User: How does this nanobody sit on its target, a TFIIB-type domain-containing protein from a Verrucomicrobiota bacterium?

Target: MTQIPILTKWKFVVEFEDDETKEVSGTIGQADTLEQCDGLIEYDTQFHSSHGRTVVNAEAAEICGNCDGAGMVSTVNDGRVICEACSGHLGPISTLRFAR

Starting nanobody: QVQLVESGGGSVQAGGSLRLSCAASGSISSNYILGWFRQAPGKEREGVAALFRAFDMSYYANSVKGRFTVSLDNAKNTVYLQMNSLKPEDTALYYCAAGEVTDYTPFSPSSYDYWGQGTQVTVSA

A model of the two together, with the target as the first chain:
Amino acid sequence: MTQIPILTKWKFVVEFEDDETKEVSGTIGQADTLEQCDGLIEYDTQFHSSHGRTVVNAEAAEICGNCDGAGMVSTVNDGRVICEACSGHLGPISTLRFAR
Amino acid sequence: QVQLVESGGGSVQAGGSLRLSCAASGSISSNYILGWFRQAPGKEREGVAALFRAFDMSYYANSVKGRFTVSLDNAKNTVYLQMNSLKPEDTALYYCAAGEVTDYTPFSPSSYDYWGQGTQVTVSA
Repeated sequence: MTQIPILTKWKFVVEFEDDETKEVSGTIGQADTLEQCDGLIEYDTQFHSSHGRTVVNAEAAEICGNCDGAGMVSTVNDGRVICEACSGHLGPISTLRFAR
Repeated sequence: QVQLVESGGGSVQAGGSLRLSCAASGSISSNYILGWFRQAPGKEREGVAALFRAFDMSYYANSVKGRFTVSLDNAKNTVYLQMNSLKPEDTALYYCAAGEVTDYTPFSPSSYDYWGQGTQVTVSA
């Protein structure tokens, strides 16, 4: 039996609120590991604090590195096939919410 | 390329419920925000609810909190808006929208690249 290891990646979102307008916005970043996500989220939190914004939430998601959570990949002729790396898995493999 | 088709609109008396559906065709990756907007005659389009496929986050306009719920059925690639305790003020054309984002504002139309045709919701007193 041959199984190809699933290569995953981590995406994270940092949600922040403008201190004056109270408008909520966010940014999405990417990292190779969950530990790297934690570090990047901390950096973004400090960055926003010095720019009049407050981080109100952060979350990381482990995503299939082949299809990016779409469950399918494109072929050379604009067709689509099921992602073999994750067997068509839609959305995240795992998620983690960070305390903020 | 994503195509969005809304359904489930109709007429209902105040206090009633409706469930809107938005079937997405095409590939929706982890960076997509999915949202519902509405526009009443003579008013600007406003955000109603939004969520992400990849993250456990959802957003609601203050006027609908506690009454509306946005959800996603990953297997059907379909976004839902459950609307309970409907009021005449909810009467509007409801649009489904999707955007692939790095930076986003949940209720800014500029965060969304793809839009459906809209489905009418009419709530009578």

Model: Every structure and outcome here is computed rather than measured. Numbering is sequential along each chain, not an antibody scheme. CDR1 hydrogen-bonds to target K11 and D68, CDR2 covers a patch around target V13 and A61, and CDR3 pairs backbones with the target strand at G26 and I28.

User: Binder D56 salt-bridges target R97, D103 touches target T27, and Y104 lies over target V13. After D56G, D103N and Y104F, does binding go down?

Model: Yes, predicted binding goes down. N103 and F104 keep most contacts, while glycine loses the salt bridge, a plausible cost.

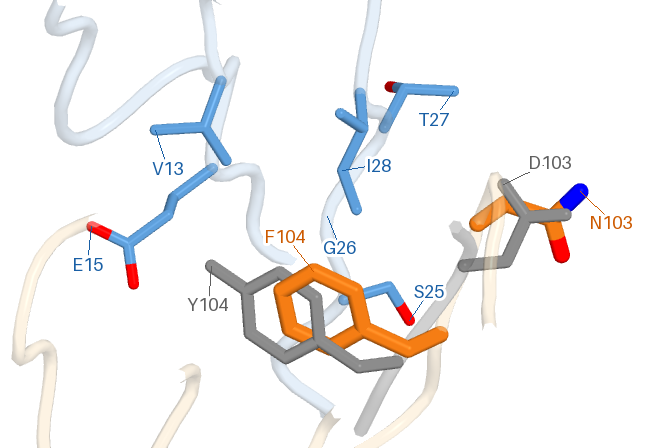
Y104F and D103N, with old side chains gray, new ones orange, and target residues including V13 and T27 blue. Each close-up shows one of several predicted models, with close polar atoms joined by dashes; the description keeps to bonds found in a majority of the models.

User: Binder I28 grazes target A70, S30 hydrogen-bonds to target K11 and D68, and N31 to that same lysine. What's the outcome of I28L, S30D and N31Q?

Model: A predicted reduction. D30 salt-bridges target K11, which apparently cannot make up for the lost hydrogen bonds.

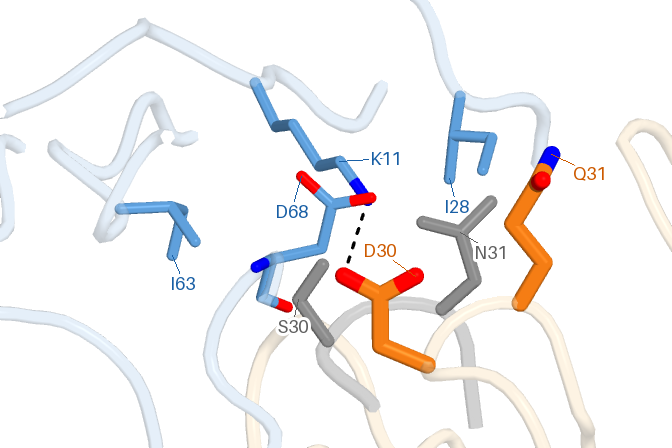
S30D and N31Q beside target K11 and D68.

User: Tag I28L, S30Y and D103N, at those same contacts with target A70, K11, D68 and T27: better, worse or tie.

Model: Worse, by prediction. Y30 rests against target K11, I63 and D68 without serine's hydrogen bonds, suggesting that bulk is a poor substitute.

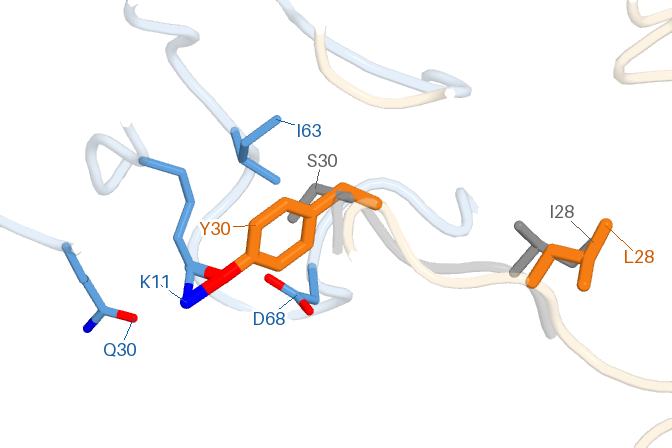
S30Y and I28L near target K11, I63 and D68.

User: Binder S29 hydrogen-bonds to target D68, T105 to target S25, and D103 touches target T27. Would S29I, D103S and T105F leave binding unaffected?

Model: No, modelled binding drops. I29 and F105 keep their neighbours, but neither has a hydroxyl for hydrogen bonding, which may explain it.

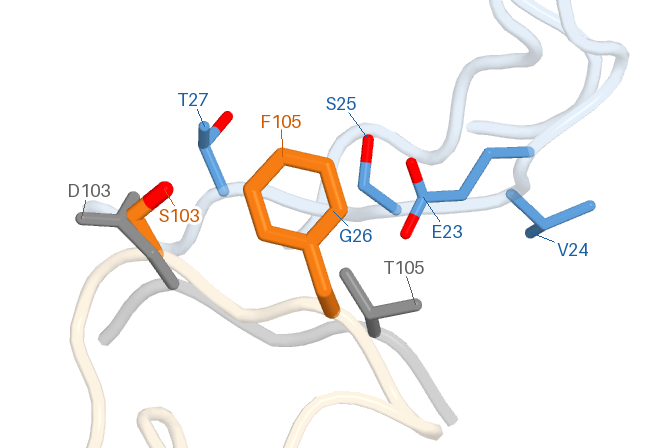
T105F and D103S beside target E23, S25 and T27.

User: Binder S27 skims target A70, while Y104 covers target V13, S25 and G26. Would S27Q with Y104L be a step backward?

Model: Yes, predicted binding worsens. L104 keeps the backbone bond to target G26, but a flat ring may fit this strand better.

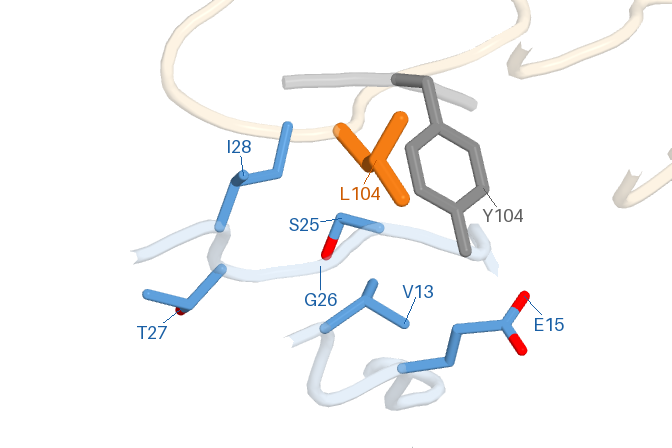
Y104L with target V13 and G26.

User: Binder A54 hardly reaches target A61, and M57 and Y104 both touch target V13. Do A54L, M57I and Y104F lower binding?

Model: No, predicted binding rises, making this the running best. L54 meets target K11 and A61, I57 meets target E15, and F104 adds target I28. Leucine may fill space that alanine leaves empty, though no replacement is tested alone.

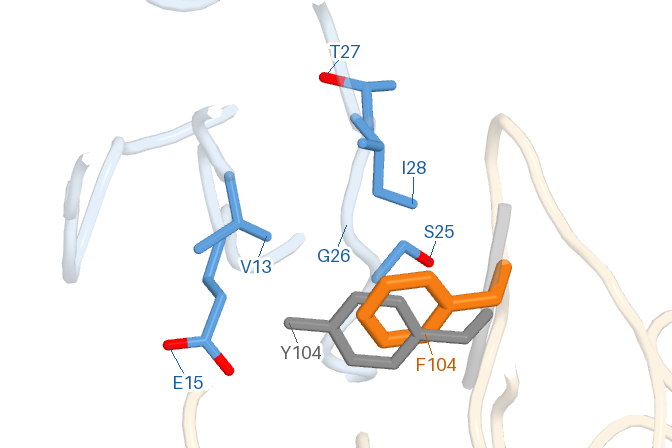
Y104F with target V13, G26 and I28.

User: In that design, R53 grazes target A70, L54 contacts target K11 and A61, and T102 pairs backbones with target I28. What comes of R53V, L54F and T102F?

Model: No meaningful predicted shift, so the running best stays. F54 adds target I63 and P92 without evident benefit. F102 keeps the backbone bond, which needs no particular side chain.

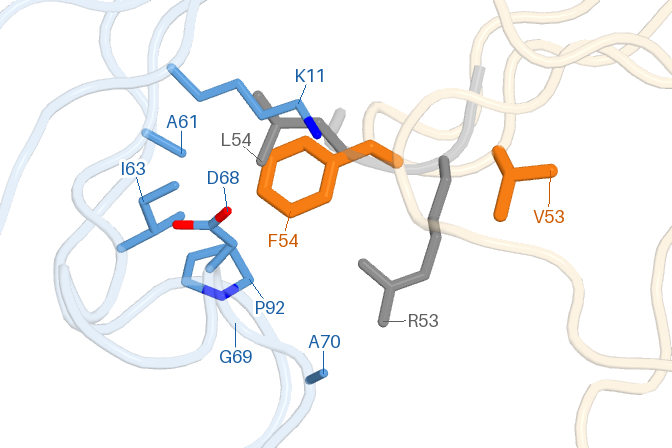
L54F and R53V near target A61, I63 and A70.

User: Binder S27 has no stable partner, F55 spans target V13 and A61, and D103 touches target T27. Are S27R, F55L and D103Y better, worse or a tie?

Model: A computed tie, so none is kept. R27 hydrogen-bonds to the backbone of target C67, and Y103 to target S25. L55 still reaches target V13 and A61, so the ring may be dispensable.

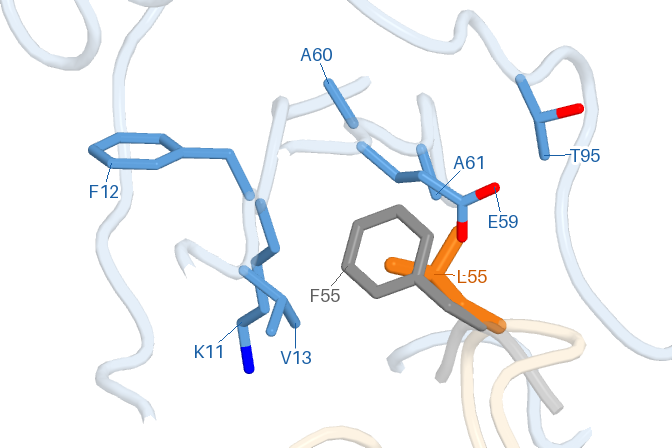
F55L with target V13, E59 and A61.

User: Binder F55 covers that patch, I57 touches target E15, and T102 pairs with target I28. Is binding unaffected by F55W, I57L and T102Q?

Model: No, it is predicted to drop. W55 spreads onto target K11 and I28, L57 moves to target E59, and binder F52 loses target V13. Tryptophan may crowd its neighbours.

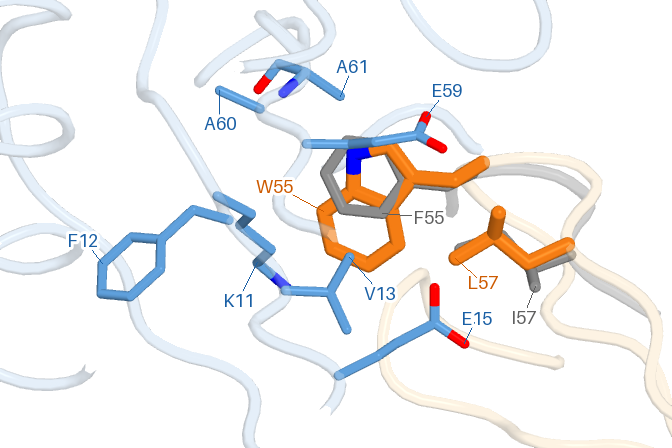
F55W and I57L near target V13, E15 and E59.

User: Binder G26 makes no lasting contact, F104 pairs with target G26, and P106 brushes target S25. Are G26N, F104I and P106T a step backward?

Model: Yes, modelled binding worsens. The pose shifts, with I104 pairing with target I28 and T106 with target G26. This altered strand alignment probably fits less well.

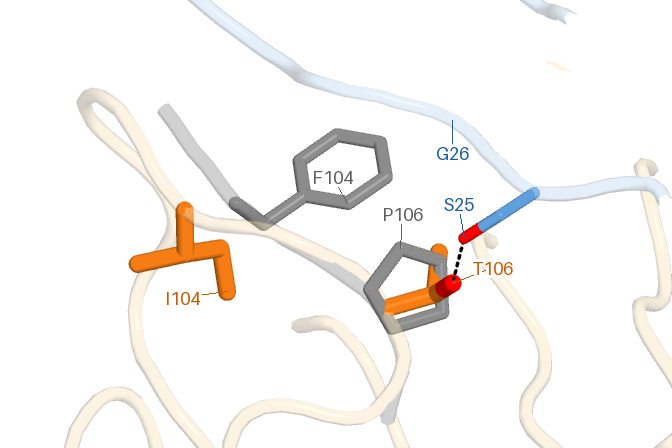
F104I and P106T at target S25 and G26, with the old binder laid onto the new pose.

User: Binder F52 rests on target V13 and I28, and T102 bonds to the latter's backbone. Does binding fall with F52S and T102G?

Model: Yes, in the prediction. The backbone bond survives, but S52 scarcely reaches target I28. Lost hydrophobic packing and glycine's flexibility could both contribute.

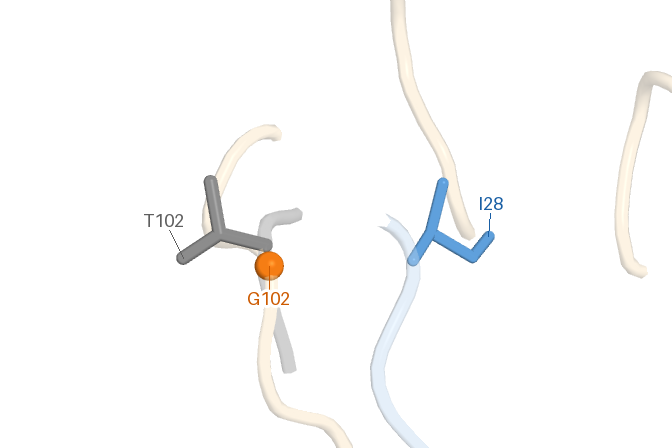
T102G beside target I28.

User: Binder N31 hydrogen-bonds to target K11, and Y59 to target E15. What's the outcome of N31I with Y59F?

Model: A large predicted reduction. Both bonds vanish, as does binder S30's bond to target K11, although binder Y32 gains one there. Depriving charged groups of polar partners is the likely cost.

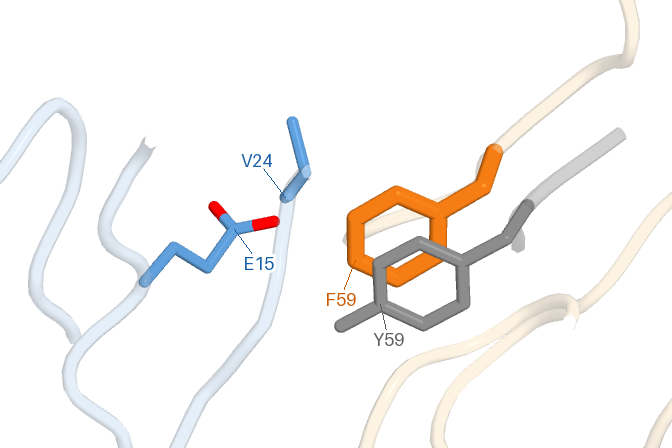
Y59F with target E15 and V24.

User: Binder L54 touches target K11 and A61, I57 target E15, and T105 target E23 and S25. How would you tag L54A, I57R and T105S?

Model: Worse, as computed. R57 salt-bridges target E15 but sits near the like-charged target R97, while A54 and S105 make only glancing contact. Repulsion or lost packing could be responsible.

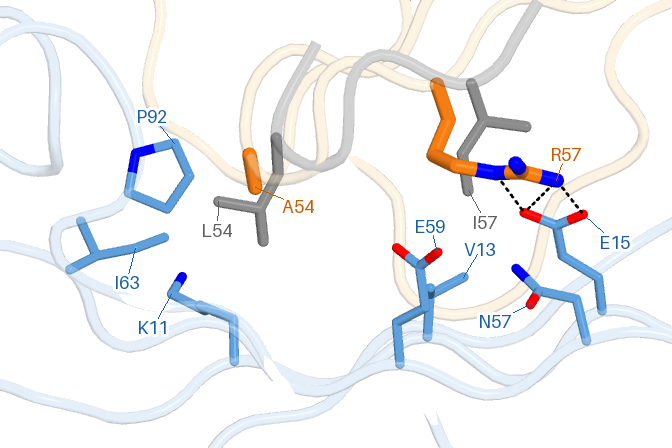
I57R and L54A near target K11, E15 and I63.

User: Binder F52 contacts target V13 and I28, R53 skims target A70, and D103 touches target T27. Would F52L, R53K and D103E leave binding unchanged?

Model: No, predicted binding rises, and this becomes the running best. L52 and E103 keep the same partners, and K53 has no stable one. Binder L54 gains target I63 and F55 gains target K11, so CDR2 may settle more snugly.

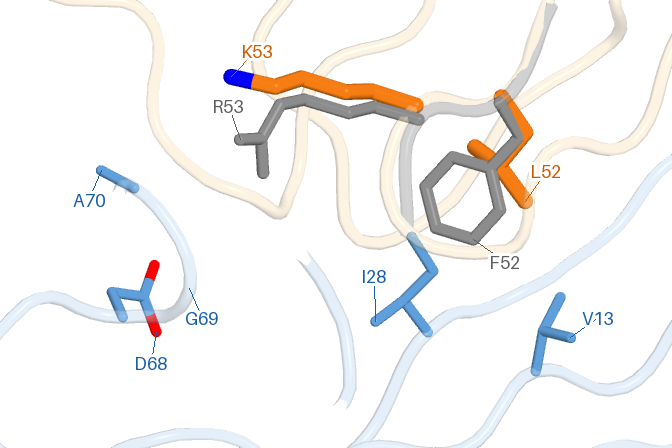
F52L and R53K near target V13, I28 and A70.

User: Binder S30 hydrogen-bonds to target K11 and D68, F55 covers target V13 and A61, and Y59 bonds to target E15. Are S30I, F55S and Y59S a setback?

Model: Yes, expected binding worsens. I30 trades hydrogen bonds for packing, S55 retains only target E59, and S59 hardly reaches target E15. Any of these losses could matter.

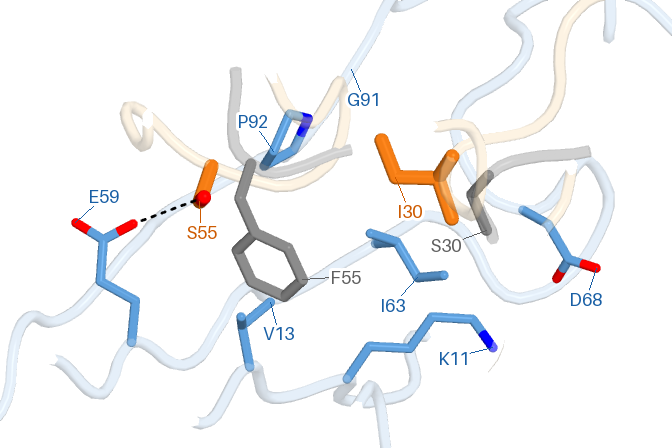
F55S and S30I near target K11, E59 and D68.

User: Binder L34 has no stable target contact, while F55 spans target K11 to V13 and E59 to A61. Do L34F and F55I lower binding?

Model: No, predicted binding goes up, and both join the running best. I55 touches just target V13, E59 and A61, and F34 gains no partner. The contacts don't explain this round.

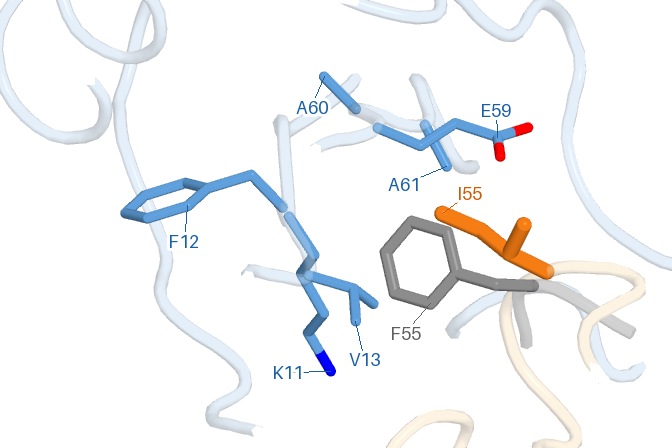
F55I with target V13, E59 and A61.

User: Binder S29 brushes target D68, L52 touches target V13, and L54 meets target K11 and A61. What results from S29K, L52I and L54Q?

Model: A large predicted reduction. The pose shifts, Q54 bonds to the backbone of target D68, and I52 loses contact. Binder S30 also loses its original hydrogen bonds, suggesting that CDR1 and CDR2 depend on each other for placement.

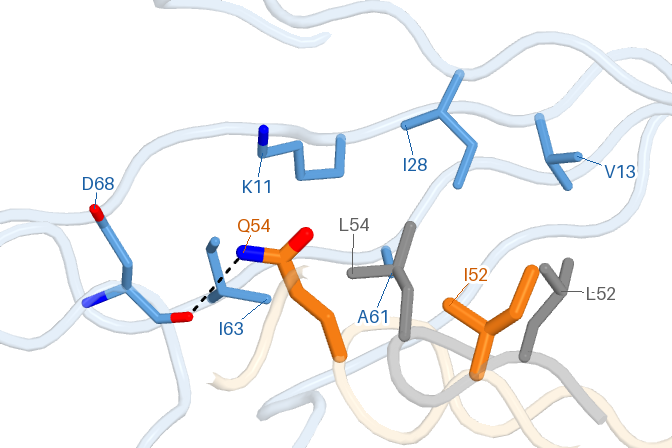
L54Q and L52I near target K11, V13 and D68.

User: Which design is best overall?

Model: The one carrying L34F, F52L, R53K, A54L, F55I, M57I, D103E and Y104F. It is predicted to bind far better than the start, with a confidently modelled interface.

Its sequence: QVQLVESGGGSVQAGGSLRLSCAASGSISSNYIFGWFRQAPGKEREGVAALLKLIDISYYANSVKGRFTVSLDNAKNTVYLQMNSLKPEDTALYYCAAGEVTEFTPFSPSSYDYWGQGTQVTVSA

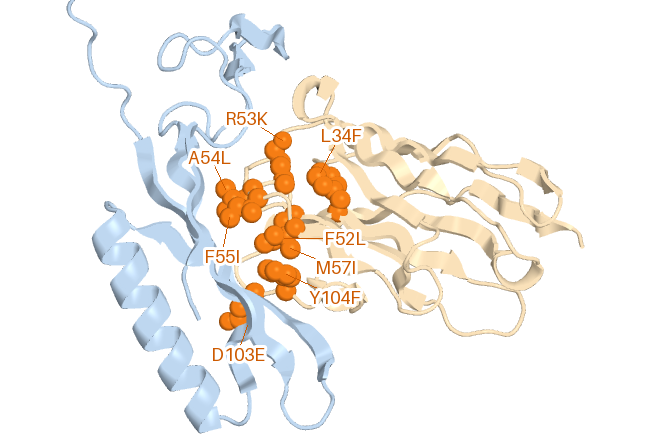
The final complex, with the target pale blue, the binder pale orange and changed side chains as orange spheres.

User: What does this target want from a binder?

Model: The predictions favor a hydrophobic centre with polar edges, though replacements come in groups, so individual roles are inferred. Medium aliphatic side chains at binder 52, 54 and 55 suit the patch around target V13 and A61, with binder I57 alongside. Along the target strand, binder 102 and 104 supply backbone bonds, preferably with an aromatic ring at 104.

At the edges, they favor small polar residues at binder 30 and 31 for target K11 and D68, tyrosine at 59 for target E15, and threonine at 105 for target S25. They disfavor designs that strip those hydrogen bonds, remove binder D56, put serine at 52 or 55, or place tryptophan at 55 or arginine at 57. Both rounds that shift the pose fare worse, and extra contacts alone do not ensure better predicted binding.